Student: A tryptophan on a strand stands out at this site on the dinitrogenase iron-molybdenum cofactor biosynthesis domain-containing protein from Desulfovibrio vulgaris.

The target is: MLFAVAAQGPMPDCLVEPVFGRADWFILVAEDGHISGAFRNPHRDDREAAGQRLVALLAAHGVTHVLCGECGSKARIVLADAGMTLAVGVGGTVRDAMLRQGVVVAGGQVGAFSG

The starting minibinder, 94 residues long, is: QLNIPILWAGPGVSEEELRRYRRYFLRNMAGFSEEEAQKIIDKGEELAKNPSSLLEIAKEAIRNEDRRALAVAIQAISQDPENEDIMLEVLRAQ

Backbone model:
């Protein structure tokens, strides 16, 4: 399983993007919490076939599960045709969203003291 | 599993933002020190000048379980938007 989270930036403490097809970034999270990568959405401003191209790109990265705030009806159809699972109503940071899926994102821990 | 994350910005990300994101990924996701992360970025830029073998270099780093060599190869591959297919191959091989 590989999750793609629609995000405002490429880091796990960035906020989830509200609209799937207009998201600036996608962060790729494995089921063990490892971040396998992030990519900028090259189809954000496409006038036609943006959802189809975006879903094809997600599929090329091996994505099986998509998380976002909301998703338009055309994009939902394209995701379903690609066999991808979609979760909507997702907010907070990417790290928060993944934790709600039962996945603890690896990395980014900061100690506040030296002892 | 070497756990070197792949950052694919493509065109349209400023150089300042891209530099910040690359350092963040190397330091916080891959666990390299600031000094190591800077060396990886610099070596990746140098390696990118001779791009004909980048996929094979990345695959050899994976076979040898050499995290630093893989990170250098990934940085080099990321310099050219035309390398997207190569980057996807590295993602799958990791």
């Amino acid at each position: 399983m590989l999750f793609a989270v629609a995000a405002q930036g490429p880091m796990p403490d960035c906020l989830v993007e509200p609209v799937f097809g207009r998201a600036d970034w996608f962060i790729l999270v494995a089921e063990d919490g490892h971040i396998s990568g992030a990519f900028r959405n090259p189809h954000r401003d496409d006038r036609e076939a943006a959802g189809q191209r975006l879903v094809a790109l997600l599929a090329a990265h091996g994505v099986t599960h998509v998380l976002c705030g909301e998703c338009g009806s055309k994009a939902r159809i394209v995701l379903a045709d690609a066999g991808m699972t979609l979760a909507v109503g997702v907010g907070g940071t990417v790290r928060d969203a993944m934790l709600r899926q039962g996945v603890v994102v690896a990395g980014g821990q900061v100690g506040a003291f030296s002892g | 599993q070497l756990n070197i994350p792949i950052l694919w910005a493509g065109p349209g990300v400023s150089e300042e933002e891209l530099r910040r994101y690359r350092r963040y990924f190397l330091r916080n996701m891959a666990g390299f020190s600031e000094e190591e992360a800077q060396k990886i970025i610099d070596k990746g830029e140098e390696l990118a000048k001779n791009p004909s073998s980048l996929l094979e270099i990345a695959k050899e780093a994976i076979r040898n379980e050499d995290r630093r060599a893989l990170a250098v190869a990934i940085q080099a591959i990321s310099q050219d938007p035309e390398n997207e297919d190569i980057m996807l191959e590295v993602l799958r091989a990791q």

How do they meet?

Tutor: Every structure and binding effect here is calculated, and none is measured. That tryptophan, the target's Trp25, touches binder Leu7 and Tyr21. The binder's strand pairs with target Ser36, Ala38 and Arg40, its first helix covers the target's Pro10 loop, and its fifth reaches target His61.

Student: Swaps are always in the binder, and the starting design is the current lead. What about tryptophan 8 to phenylalanine, glycine 10 to tryptophan and arginine 92 to phenylalanine?

Tutor: Trp8 makes backbone hydrogen bonds with target Ala38 and Arg40 and touches Phe39. Gly10 has no consistent contact, and Arg92 bonds to the target's Ala60 backbone. Predicted affinity falls sharply. No reliable bound arrangement emerges, so no single swap can be blamed.

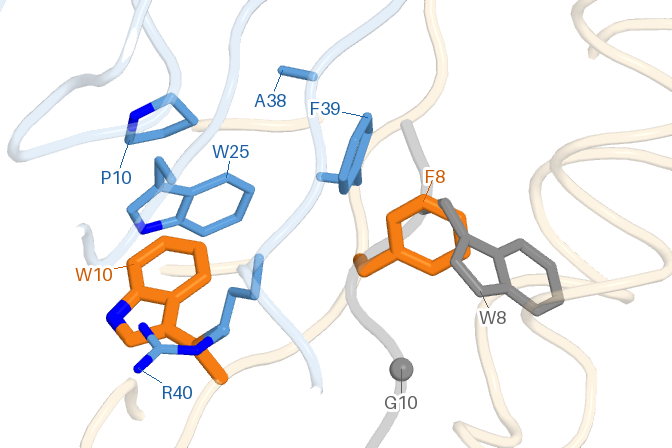
Tryptophan 8 to phenylalanine and glycine 10 to tryptophan near target Trp25, Phe39 and Arg40, with old side chains gray, new ones orange and target residues blue. Each close-up shows one of several predicted models, with close polar atoms joined by dashes; the discussion ignores those that don't recur across predictions.

Student: How about leucine 7 to isoleucine, alanine 9 to glutamine and tyrosine 21 to tryptophan?

Tutor: Leu7 rests against target Trp25, Ala9 grazes Trp25 and Arg40, and Tyr21 contacts target Pro10, Met11 and Trp25. Computed binding goes far down, with no dependable placement. Reshaping several neighbors of Trp25 may spoil a close fit.

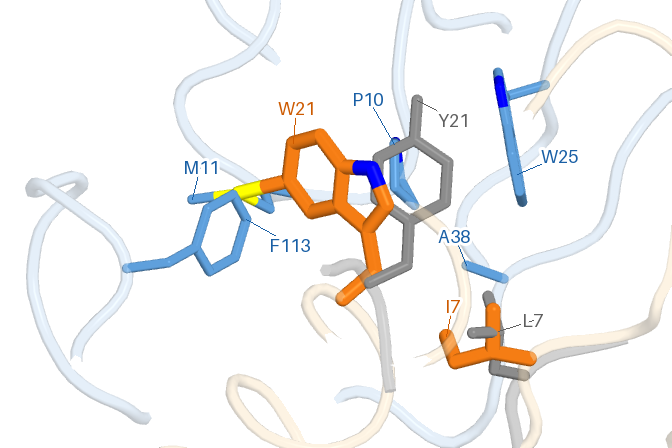
Tyrosine 21 to tryptophan and leucine 7 to isoleucine, with target Pro10, Met11 and Trp25.

Student: And just tryptophan 8 to phenylalanine with glycine 10 to tryptophan?

Tutor: Again, Trp8 pairs with the target strand while Gly10 makes no steady contact. This is predicted to be very damaging, and the docking is uncertain even with Arg92 intact. The binder's loop may need glycine's flexibility, though the swaps aren't separated.

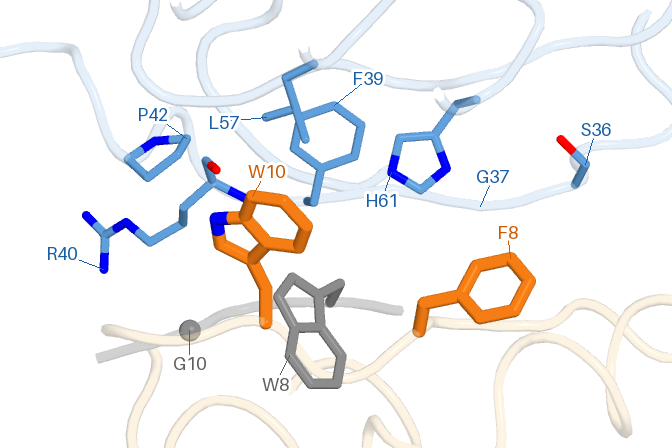
Tryptophan 8 to phenylalanine and glycine 10 to tryptophan, with target Phe39, Arg40 and His61.

Student: What of proline 5 to isoleucine, tyrosine 21 to lysine and methionine 29 to phenylalanine?

Tutor: Pro5 brushes target Ile35, Ser36 and Gly37, Tyr21 covers target Pro10, Met11 and Trp25, and Met29 meets target Pro12 and Ile35. Predicted affinity decreases greatly, and the candidate finds no convincing position. Putting a charge against that nonpolar patch is one possible cause.

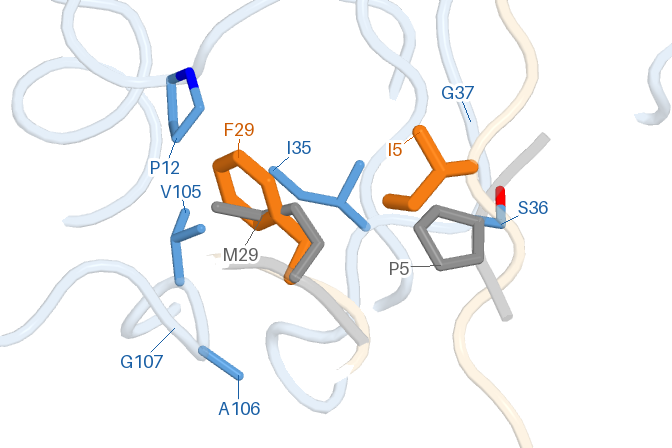
Methionine 29 to phenylalanine and proline 5 to isoleucine, overlaid on the earlier design's pose near target Pro12, Ile35 and Ser36.

Student: Isoleucine 6 to lysine?

Tutor: Ile6 pairs through its backbone with target Ser36 and Ala38. The swap is predicted to be severely damaging. Lys6 keeps those bonds, so the contacts don't explain it. Isoleucine's branched, nonpolar side chain may help steady the strand.

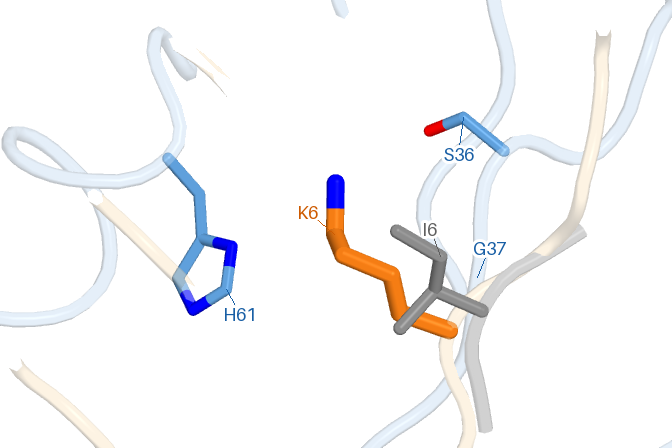
Isoleucine 6 to lysine beside target Ser36, Gly37 and His61.

Student: Leucine 7 to glutamate, together with glutamate 84 to serine?

Tutor: Leu7 lies on target Trp25, and Glu84 only skims target Leu57. Computed binding goes down steeply, leaving no trustworthy complex. Burying a carboxylate beside tryptophan would be costly, but that swap isn't isolated.

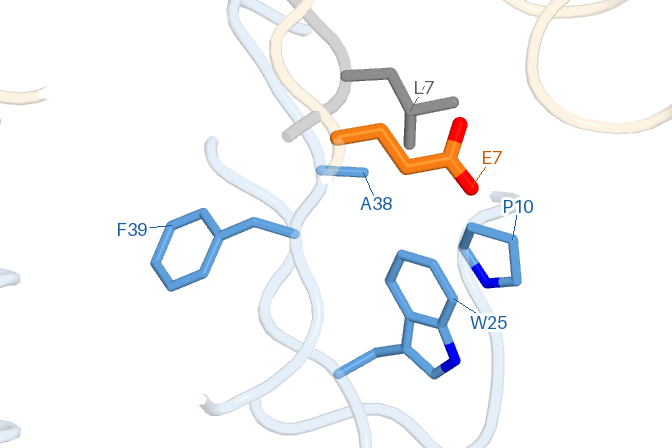
Leucine 7 to glutamate near target Pro10, Trp25 and Ala38.

Student: What does tyrosine 24 to histidine do?

Tutor: Tyr24 spans target Met11 and Pro12. Predicted affinity decreases. His24 still touches Met11 but loses Pro12, suggesting that the smaller, more polar ring covers this loop less well.

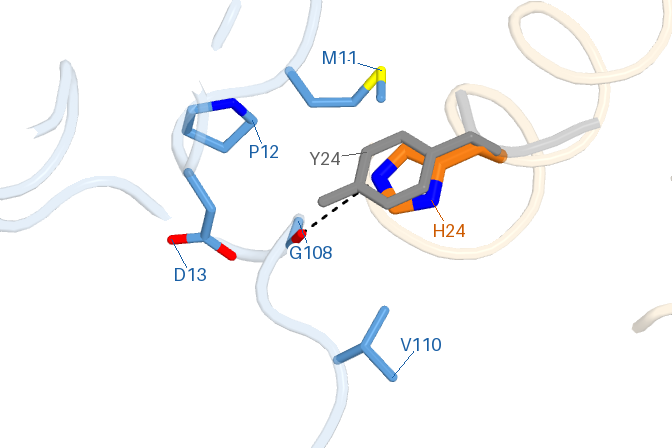
Tyrosine 24 to histidine with target Met11, Pro12 and Asp13.

Student: Asparagine 3 to histidine, plus tryptophan 8 to phenylalanine?

Tutor: Asn3 touches target His34, and Trp8 sits by target Phe39 within the strand pairing. Predicted affinity rises, making this the current lead. His3 stays against His34, while Phe8 keeps the pairing and Phe39 and adds target His61. Some contacts lapse, including binder Pro11's bond to target Arg40. The smaller ring may fit better, though neither swap earns the credit alone. Suspicion for the earlier Phe8 losses shifts toward binder Trp10.

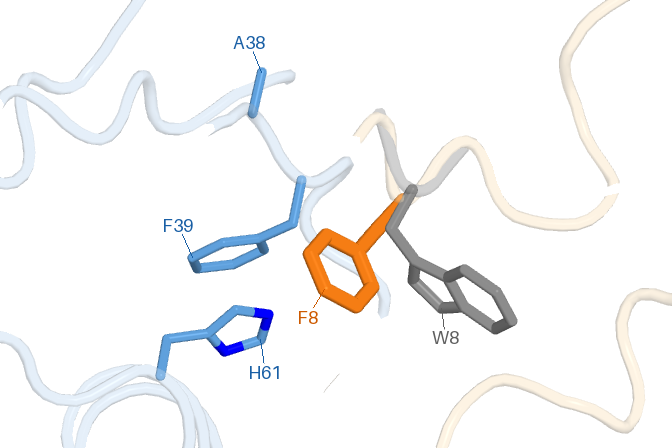
Tryptophan 8 to phenylalanine with target Ala38, Phe39 and His61.

Student: What about alanine 9 to aspartate, phenylalanine 25 to methionine and leucine 91 to arginine?

Tutor: Ala9 grazes target Trp25 and Arg40, binder Phe25 touches target Pro10 and Gly37, and Leu91 touches target Ser36 and His61. Predicted affinity falls a long way. Arg91 bonds to Ser36 and the His61 backbone, but Asp9 has no steady contact and Met25 loses Gly37. Binder Phe8 also loses its bond to Arg40, and binder Tyr24 leaves target Pro12. Those losses may outweigh the new bonds.

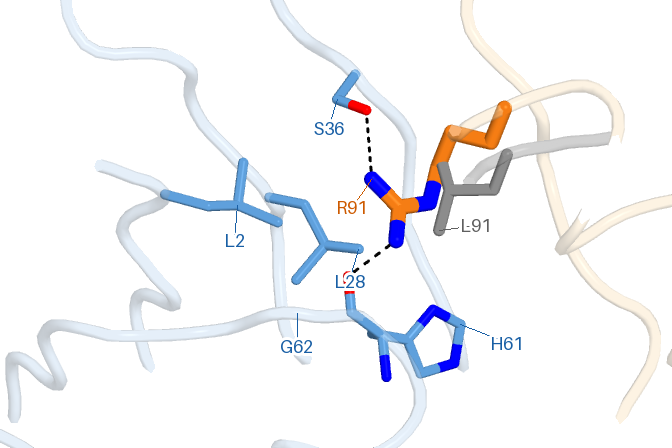
Leucine 91 to arginine near target Ser36, His61 and Gly62.

Student: Isoleucine 6 to glutamate with tyrosine 24 to phenylalanine?

Tutor: Ile6 pairs with target Ser36 and Ala38, and Tyr24 lies over target Met11 and Pro12. Computed binding goes down heavily, and the placement is unreliable. Another charge at position 6 is suspect, given the lysine result, but the missing hydroxyl could matter too.

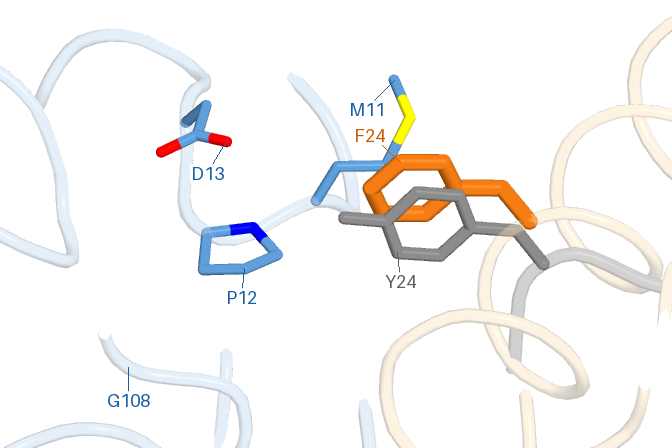
Tyrosine 24 to phenylalanine with target Met11, Pro12 and Gly108.

Student: Phenylalanine 8 to tyrosine and asparagine 28 to arginine?

Tutor: Phe8 pairs with the target strand and touches its Phe39 and His61, while Asn28 has a backbone bond with target Gly108. The pair is predicted to be highly damaging. Tyr8 and Arg28 keep all of that, and Arg28 adds packing against target Gly108 and Val110. The contacts leave this loss unexplained.

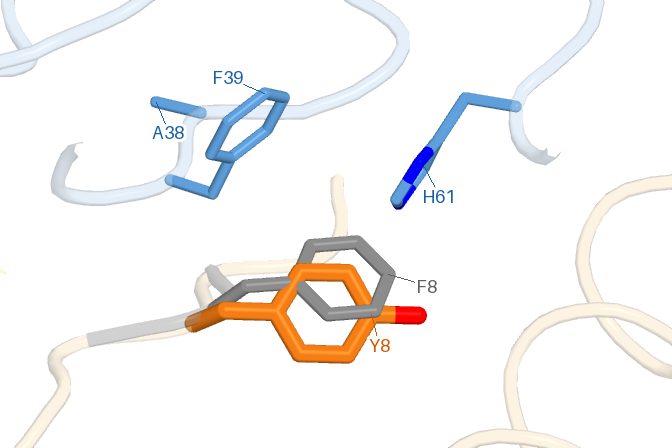
Phenylalanine 8 to tyrosine with target Ala38, Phe39 and His61.

Student: How does leucine 91 to asparagine fare?

Tutor: Leu91 leans on target Ser36 and His61. The swap is predicted to be advantageous and joins the current lead. Asn91 gives up that packing and hydrogen-bonds to Ser36's side chain and backbone. Binder Phe8 also gains contact with target Ala38, and binder Tyr21 regains target Met11. A short amide seems well matched to this polar spot. Arg91 bonds to Ser36 too, but is much longer and comes with other swaps.

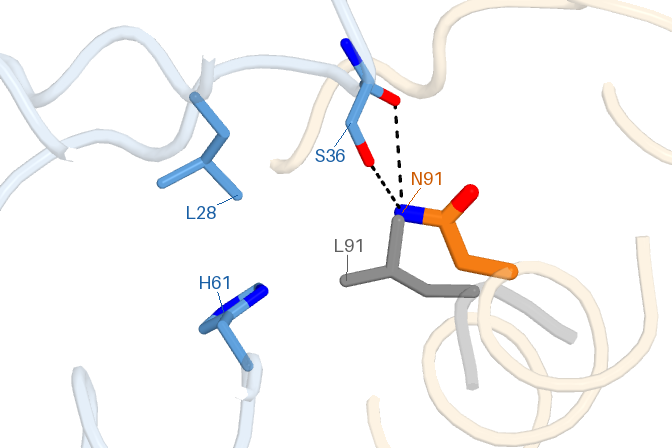
Leucine 91 to asparagine near target Leu28, Ser36 and His61.

Student: Tyrosine 24 to threonine, along with leucine 88 to serine?

Tutor: Tyr24 covers target Met11 and Pro12, and Leu88 meets target Ala60 and His61. Predicted affinity decreases drastically, with no credible docking. Both swaps shrink a side chain, probably removing useful nonpolar surface.

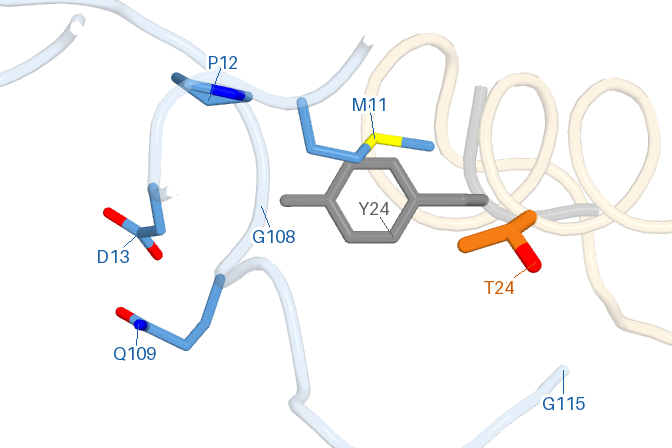
Tyrosine 24 to threonine with target Met11, Pro12 and Asp13.

Student: And alanine 9 to proline, arginine 20 to tyrosine and arginine 92 to phenylalanine?

Tutor: Ala9 brushes target Trp25 and Arg40, Arg20 hardly reaches target Met11, and Arg92 bonds to the target's Ala60 backbone. Computed binding goes up, and this candidate becomes the current lead. Pro9 remains a light contact, Tyr20 settles against Met11, and Phe92 trades the bond for packing on target His61 and Gly62. Binder Met29 loses target Pro12. The rings may add useful packing and proline may stiffen the loop, but their shares are unknown.

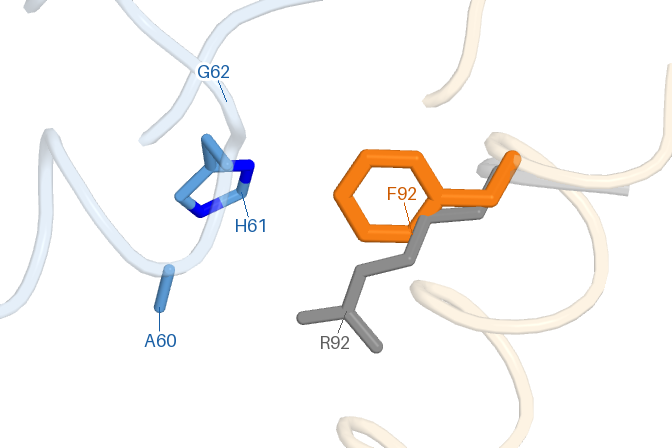
Arginine 92 to phenylalanine with target Ala60, His61 and Gly62.

Student: What about leucine 7 to threonine, tyrosine 21 to threonine and asparagine 28 to tyrosine?

Tutor: Leu7 and Tyr21 both touch target Trp25, Tyr21 also reaches target Pro10 and Met11, and Asn28 bonds with target Gly108. Predicted affinity falls dramatically, and no bound arrangement is dependable. The threonines may be too small and polar to cover Trp25, though Tyr28 could contribute.

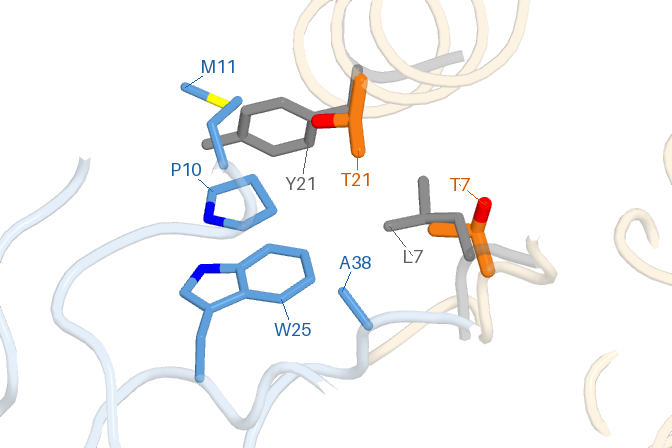
Tyrosine 21 to threonine and leucine 7 to threonine near target Pro10, Met11 and Trp25.

Student: Tyrosine 24 to serine?

Tutor: Tyr24 still spans target Met11 and Pro12. Computed binding goes down by a wide margin. Ser24 only skims target Met11 and Val110. Although binder Met29 regains Pro12, binder Tyr20 leaves Met11 and binder Asn91 loses its bonds to target Ser36. The large ring appears to help seat the whole binder.

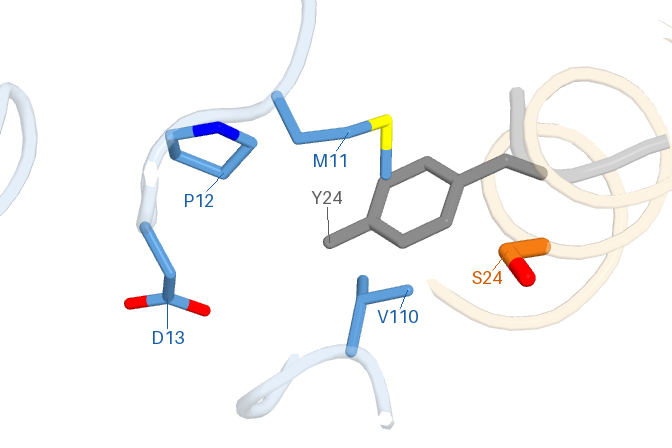
Tyrosine 24 to serine with target Met11, Pro12 and Val110.

Student: Which design comes out best overall?

Tutor: The one carrying His3, Phe8, Pro9, Tyr20, Asn91 and Phe92. Its predicted affinity is far above the start's, and its modelled interface is confident.

Its sequence is: QLHIPILFPGPGVSEEELRYYRRYFLRNMAGFSEEEAQKIIDKGEELAKNPSSLLEIAKEAIRNEDRRALAVAIQAISQDPENEDIMLEVNFAQ

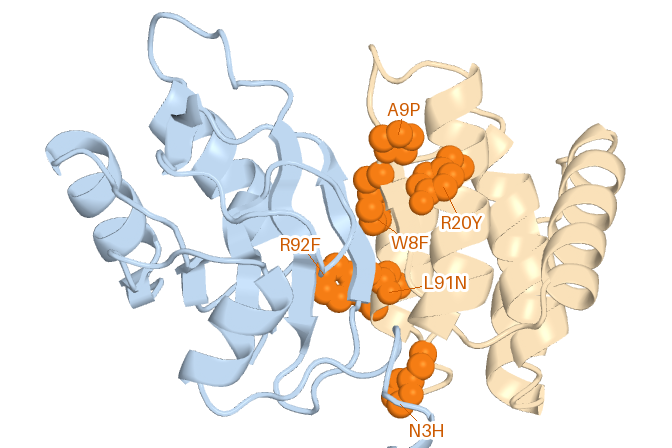
The final complex, with the target pale blue, the binder pale orange and side chains that differ from the start as orange spheres.

Student: So what does this target want from a binder?

Tutor: The predictions favor a strand that pairs with target Ser36, Ala38 and Arg40, with isoleucine at binder position 6 and phenylalanine at 8, beside target Phe39 and His61. They favor nonpolar cover for target Trp25 and the Pro10 to Pro12 loop, supplied by binder Leu7, Tyr20, Tyr21, Tyr24 and Phe25. On the fifth helix, they favor a short amide at 91 for target Ser36, with binder Leu88 and Phe92 against target His61.

Avoid charge at binder position 6 and smaller polar residues at 24. More tentatively, avoid bulk at 10 and charged or small side chains at 7 and 21. The evidence is clearest for binder Ile6, Tyr24 and Asn91, where single swaps isolate the effect, and extra contacts alone don't guarantee better predicted binding.